Student: The target is an N-acetyltransferase domain-containing protein from Actinomycetes: MSTTPQLAEITSANLEAAFAVRVRSDQEHLVESVEKSLAEAYVHPGVAWPRLVLDGDRAVGFLMAFLDIDWKGDGSGTDLRSGLWRLNIAADAQGRGYGRFAVESVAAEIRRRGGDRLFVTWHPGPDGPEPFYLGLGFRTTGETSGGQTVGVLELTG

The starting minibinder is: MTILERILQKLKIELLRRHPEVTDEEFEKHAEAVKKYKPVGYAELLAIIIDIPSYKDMRDPRKTIRL

All structures and outcomes here are computed predictions, with no laboratory measurement behind them.

The first step is I50Y, at a helix 3 isoleucine with no steady target contact. Does this variant lose affinity?

Tutor: No, it gains a great deal of predicted affinity and becomes the template for further substitutions. Tyr50 lies against the target's Lys36, probably because its ring spans a gap that isoleucine cannot.

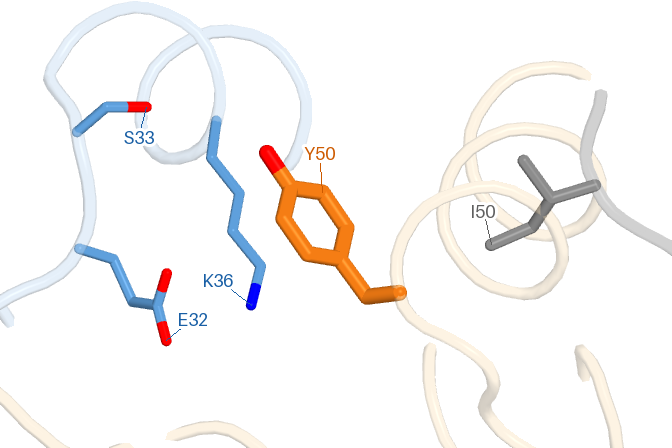
I50Y near target Glu32, Ser33 and Lys36, with the old side chain gray, the new one orange and target residues blue. In every panel, a dashed line is a polar contact in that particular model; some don't hold up in repeat predictions, and the text doesn't count them.

Student: Arg6, in binder helix 1, hydrogen-bonds to target Ser12, touches Leu15 and forms a salt bridge with Glu16. Does R6H reduce the binder's hold?

Tutor: Yes, the predicted hold is reduced, so Arg6 stays. Histidine meets target Leu15 and Phe19 and hydrogen-bonds to Glu16, but loses the salt bridge and the Ser12 bonds. Its short, rigid side chain may fit less well.

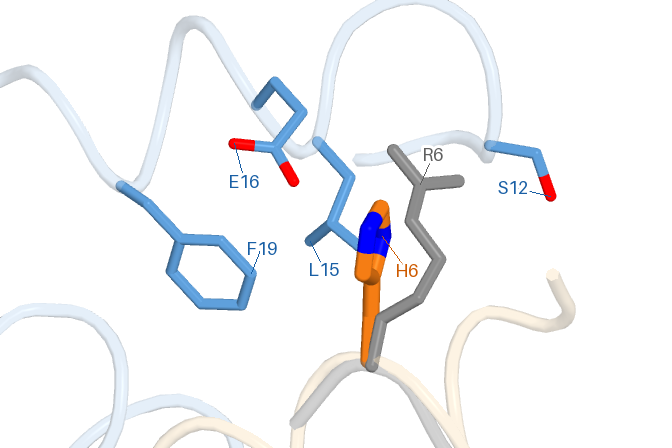
R6H beside target Ser12, Leu15, Glu16 and Phe19.

Student: Binder Lys10 rests against target Phe19 and Glu35, while Thr64, in the binder's tail, makes a backbone hydrogen bond to target Trp85. Could K10E+T64V give a tighter hold?

Tutor: No, the modelled hold is far looser, and both are dropped. Val64 keeps the bond and touches target His44 and Trp85, while Glu10 puts a negative charge beside target Glu35. Repulsion is a plausible cause, though neither substitution is tested alone.

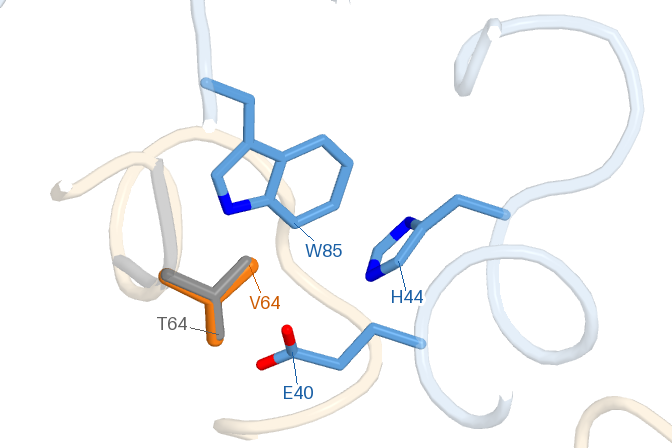
T64V beside target Glu40, His44 and Trp85.

Student: The binder's Tyr42, in helix 3, touches the target's Ala39 and Tyr42. Does Y42M lose affinity?

Tutor: No, it gains predicted affinity and joins the template. Met42 keeps both contacts and adds target Val43, suggesting that a flexible nonpolar chain follows this helix surface better.

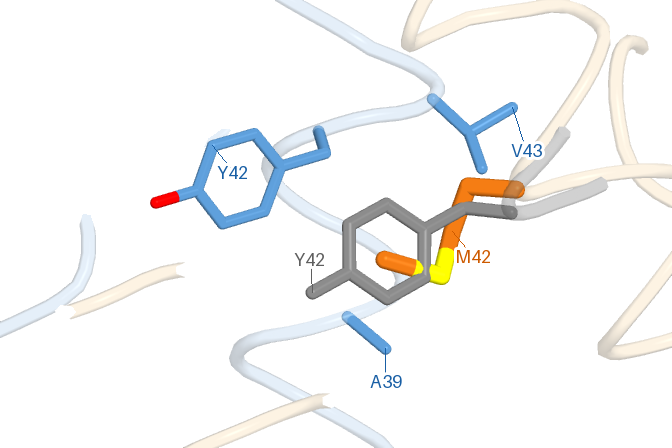
Y42M against target Ala39, Tyr42 and Val43.

Student: Binder Thr64 still has just its backbone bond to target Trp85. Does T64I weaken the hold?

Tutor: No, the predicted hold is about the same, and Thr64 stays. Isoleucine keeps the bond and adds contact with target Glu40 and Trp85. Tolerance of this valine-like residue points toward K10E as the earlier problem.

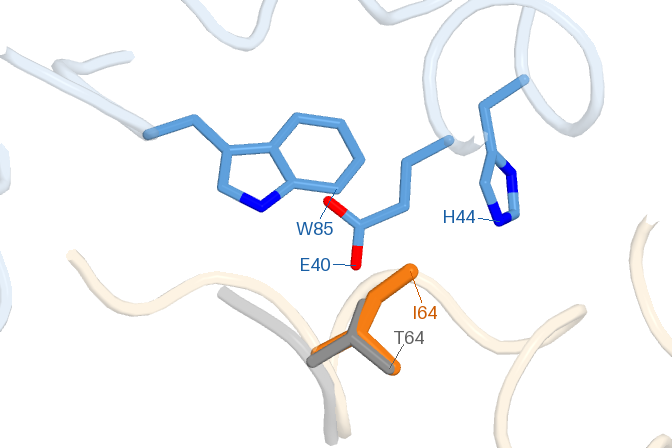
T64I near target Glu40, His44 and Trp85.

Student: Binder Lys38, in a loop, touches target Tyr42, and Met58, in helix 4, bonds through its backbone to target His44. Could K38G+M58V tighten the hold?

Tutor: Yes, a tighter hold is predicted, and both enter the template. Gly38 only grazes target Tyr42 and Val58 keeps the bond, so the contacts don't explain the gain. Glycine might ease the turn into helix 3, but either substitution could be responsible.

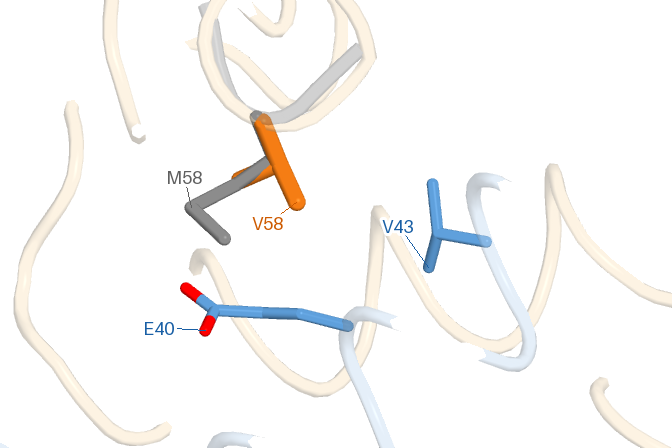
M58V near target Glu40 and Val43.

Student: In this new template, Thr64 bonds to target Trp85 as before. Does T64I cost affinity now?

Tutor: No, predicted affinity is preserved, and the template is unchanged. Ile64 again meets target Glu40 and Trp85, apparently to little benefit.

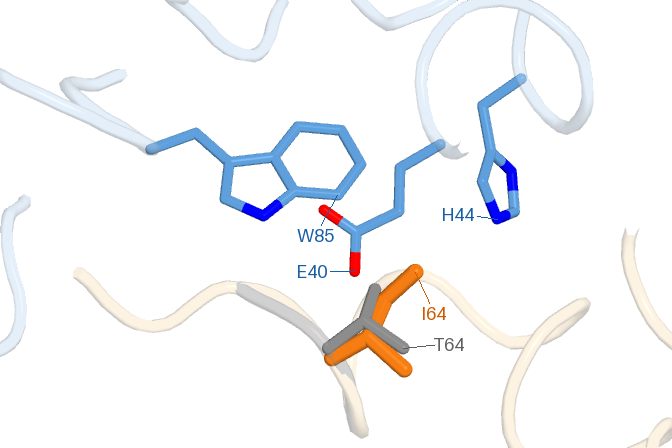
T64I with target Glu40, His44 and Trp85.

Student: Binder Lys10 contacts target Phe19 and Glu35, and binder Tyr50 contacts target Lys36. Does K10S+Y50E reduce the hold?

Tutor: Yes, the computed hold is reduced, so neither is kept. Ser10 no longer reaches Phe19. Glu50 forms a salt bridge with Lys36 but also sits near the target's negative Glu32. Lost packing, repulsion or both may outweigh the new bridge.

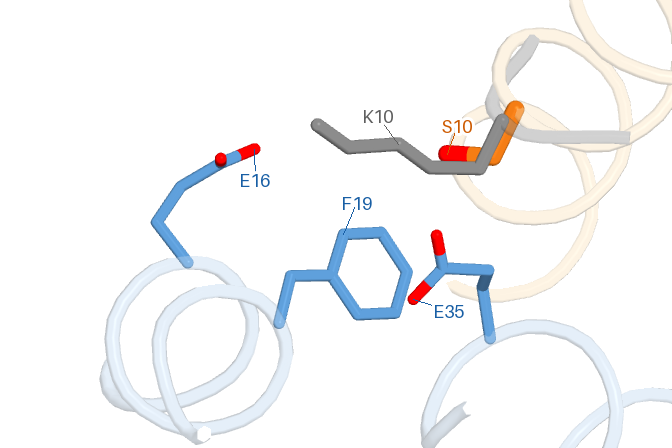
K10S near target Glu16, Phe19 and Glu35.

Student: Could T64Y, where the binder's backbone bonds to target Trp85, give a tighter hold?

Tutor: No, the predicted hold stays similar, and Thr64 remains. Tyrosine hydrogen-bonds to target Glu40 and leans on Trp85, but several backbone bonds along the tail disappear, perhaps cancelling any gain.

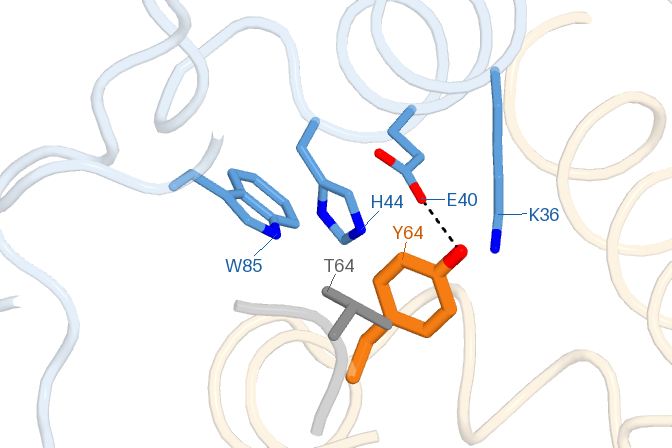
T64Y among target Lys36, Glu40, His44 and Trp85.

Student: Binder Arg6 engages target Ser12, Leu15 and Glu16, while Arg59, in helix 4, only brushes target Val43 and His44. Does R6M+R59L lose affinity?

Tutor: No, modelled affinity is preserved, though the pair isn't adopted. Leu59 remains peripheral, and Met6 lies against Leu15 and Glu16 without polar bonds. The salt bridge thus looks dispensable, and a long, flexible chain may be what histidine lacks.

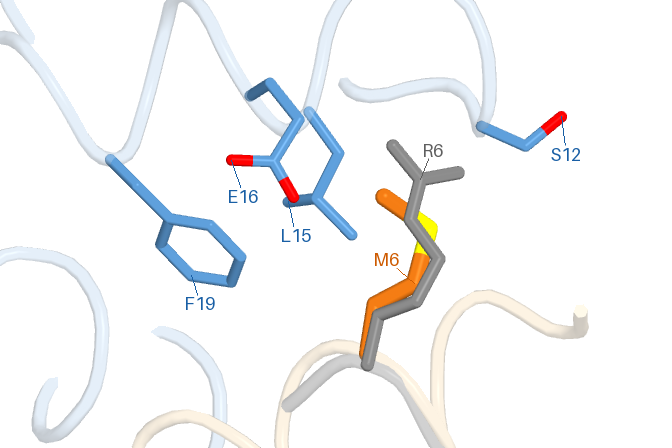
R6M beside target Ser12, Leu15, Glu16 and Phe19.

Student: Arg66, in the binder's tail, hydrogen-bonds to target Arg86 and Ser145 and touches Gly146 and Gln148. Could R66T tighten the hold?

Tutor: No, the expected hold stays similar, so Arg66 remains. Threonine trades those bonds for packing with target Thr121, Ser145 and Gln148. New contacts from binder Thr64 and Ile65 may compensate.

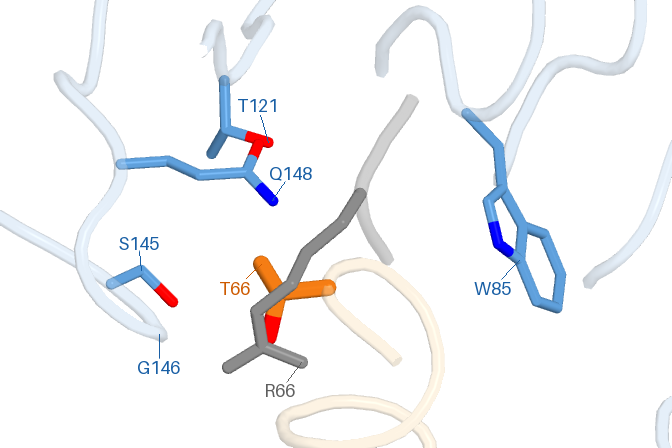
R66T near target Thr121, Ser145, Gly146 and Gln148.

Student: Binder Ile65 nestles against target Phe66, Ile69 and Trp85, with a backbone bond to Thr121. Does I65T lose affinity?

Tutor: No, predicted affinity is about level, and the template stands. Threonine loses the bond but touches the same nonpolar residues, so its similar branched shape may suffice.

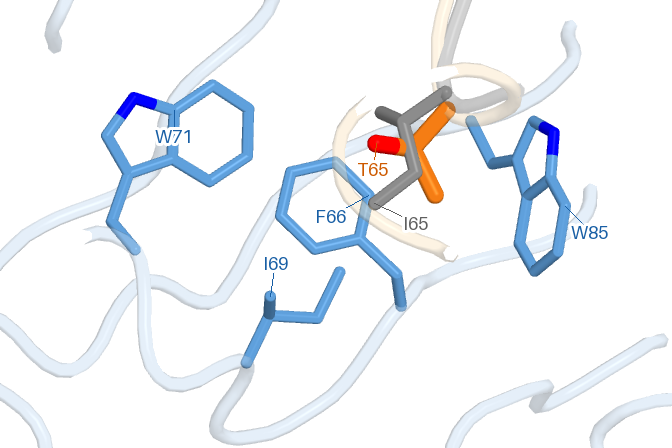
I65T against target Phe66, Ile69, Trp71 and Trp85.

Student: Binder Arg66 still bonds to target Arg86 and Ser145. Does R66Q reduce the hold?

Tutor: No, the computed hold is essentially unaffected, and arginine stays. Glutamine loses the Arg86 bond, but its polar side chain still hydrogen-bonds to Ser145 and lies along that target loop, which seems undemanding.

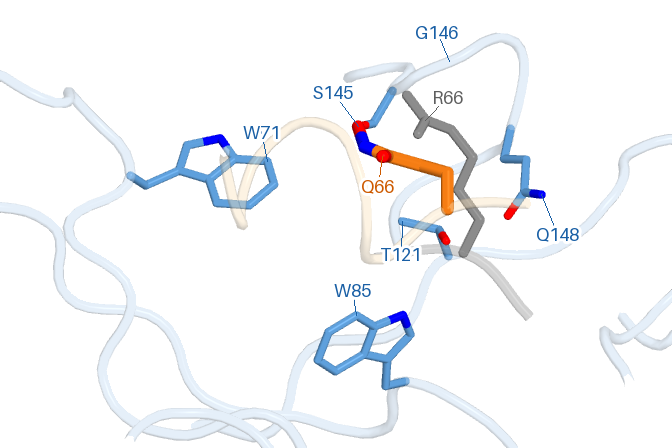
R66Q near target Ser145, Gly146 and Gln148.

Student: Ile3, in binder helix 1, touches target Thr11, Ser12 and Leu15. Arg62, in the tail, rests on target Trp71 and bonds to the backbone there and at Lys72. Could I3V+R62S give a tighter hold?

Tutor: No, a similar hold is predicted, and neither carries forward. Val3 loses Thr11, and Ser62 hardly reaches the target loop, suggesting that the lost contacts contribute little.

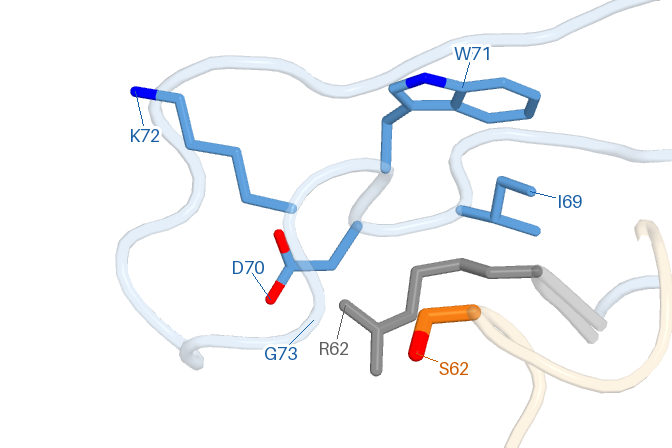
R62S beside target Asp70, Trp71, Lys72 and Gly73.

Student: Leu11, in binder helix 1, touches target Ala39. Does L11F lose affinity?

Tutor: Yes, predicted affinity falls, so Leu11 stays. Phenylalanine adds contact with target Glu35 and Lys36, while binder Arg6 loses a bond to target Ser12. The bulky ring may nudge the helix out of position.

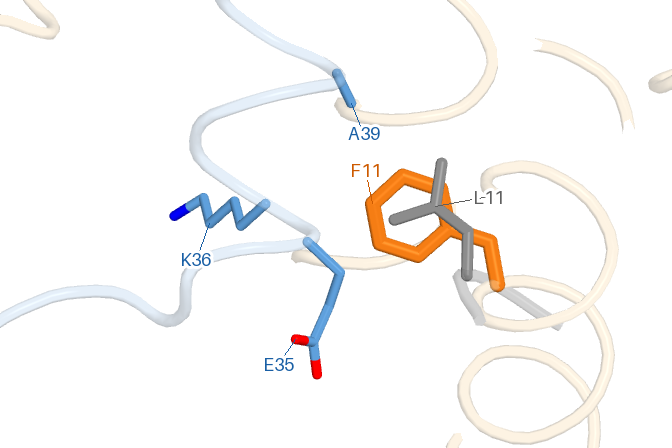
L11F against target Glu35, Lys36 and Ala39.

Student: Leu46, in binder helix 3, sits on target Ala39 and Glu40, and binder Arg59 skims target Val43 and His44. Does L46I+R59L weaken the hold?

Tutor: No, the modelled hold is much the same, and the template stands. Both new residues keep the old contacts, as might be expected of a conservative swap and a peripheral one.

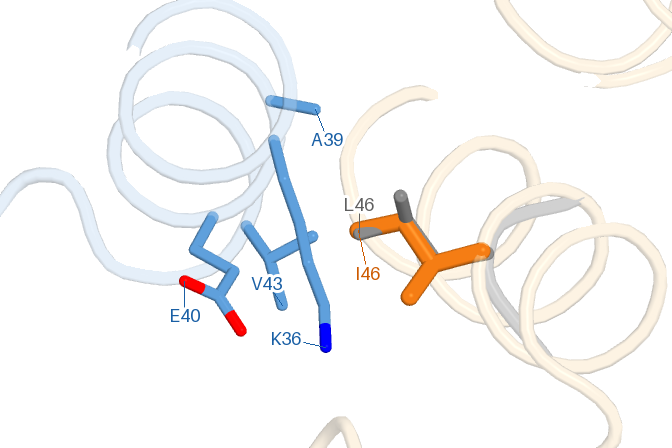
L46I near target Lys36, Ala39, Glu40 and Val43.

Student: Could R66K, replacing the binder arginine bonded to target Arg86 and Ser145, tighten the hold?

Tutor: No, the predicted hold stays similar, and lysine isn't adopted. It keeps a Ser145 bond but loses the one to Arg86. Since neutral threonine and glutamine do as well, charge seems unimportant here.

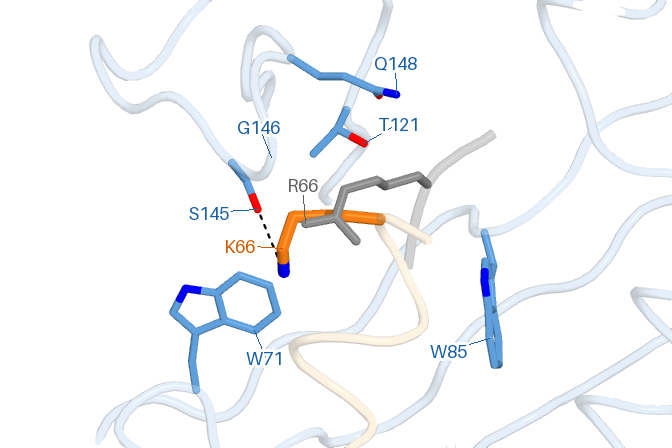
R66K near target Ser145, Gly146 and Gln148.

Student: Binder Arg62 bonds to the backbone of target Trp71 and Lys72. Does R62V lose affinity?

Tutor: No, predicted affinity is preserved, and the template is unchanged. Valine touches Trp71 without either bond, again suggesting that they are dispensable.

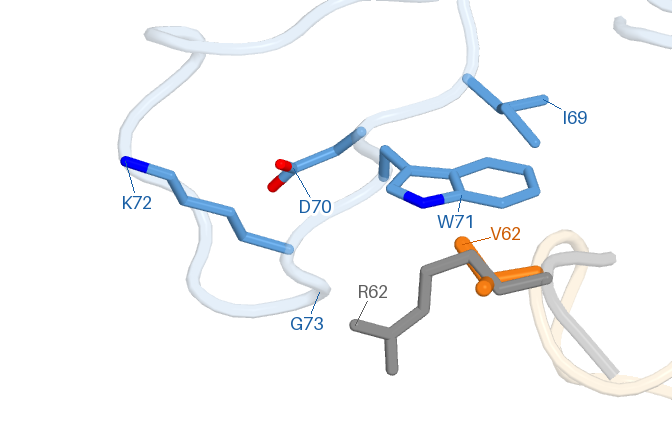
R62V beside target Ile69, Trp71 and Lys72.

Student: Which design is best overall?

Tutor: The template carrying I50Y+Y42M+K38G+M58V, which has a confidently modelled interface and is predicted to bind far better than the start: MTILERILQKLKIELLRRHPEVTDEEFEKHAEAVKKYGPVGMAELLAIIYDIPSYKDVRDPRKTIRL

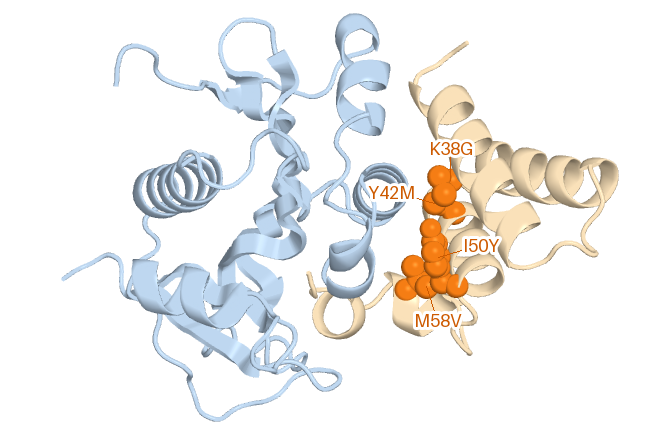
The final complex, with the target pale blue, the binder pale orange and side chains that differ from the start as orange spheres.

Student: What does this target want from a binder?

Tutor: The predictions favor packing along the target helix from Glu35 to Val43. On the binder, that means tyrosine at 50 against target Lys36, flexible methionine at 42, and moderately sized aliphatic residues at 11 and 46. They also favor Gly38 with Val58 as a pair, a long, flexible chain at 6, and probably lysine at 10, although it only changes alongside other positions.

The binder's tail makes broad contact, with Ile65 by target Trp85 and the unvaried Leu67 by target Trp122 and Tyr133, yet positions 62, 64, 65 and 66 accept other side chains without predicted gain. The predictions argue against histidine at 6, phenylalanine at 11 and, less certainly, acidic residues facing target Glu32 or Glu35.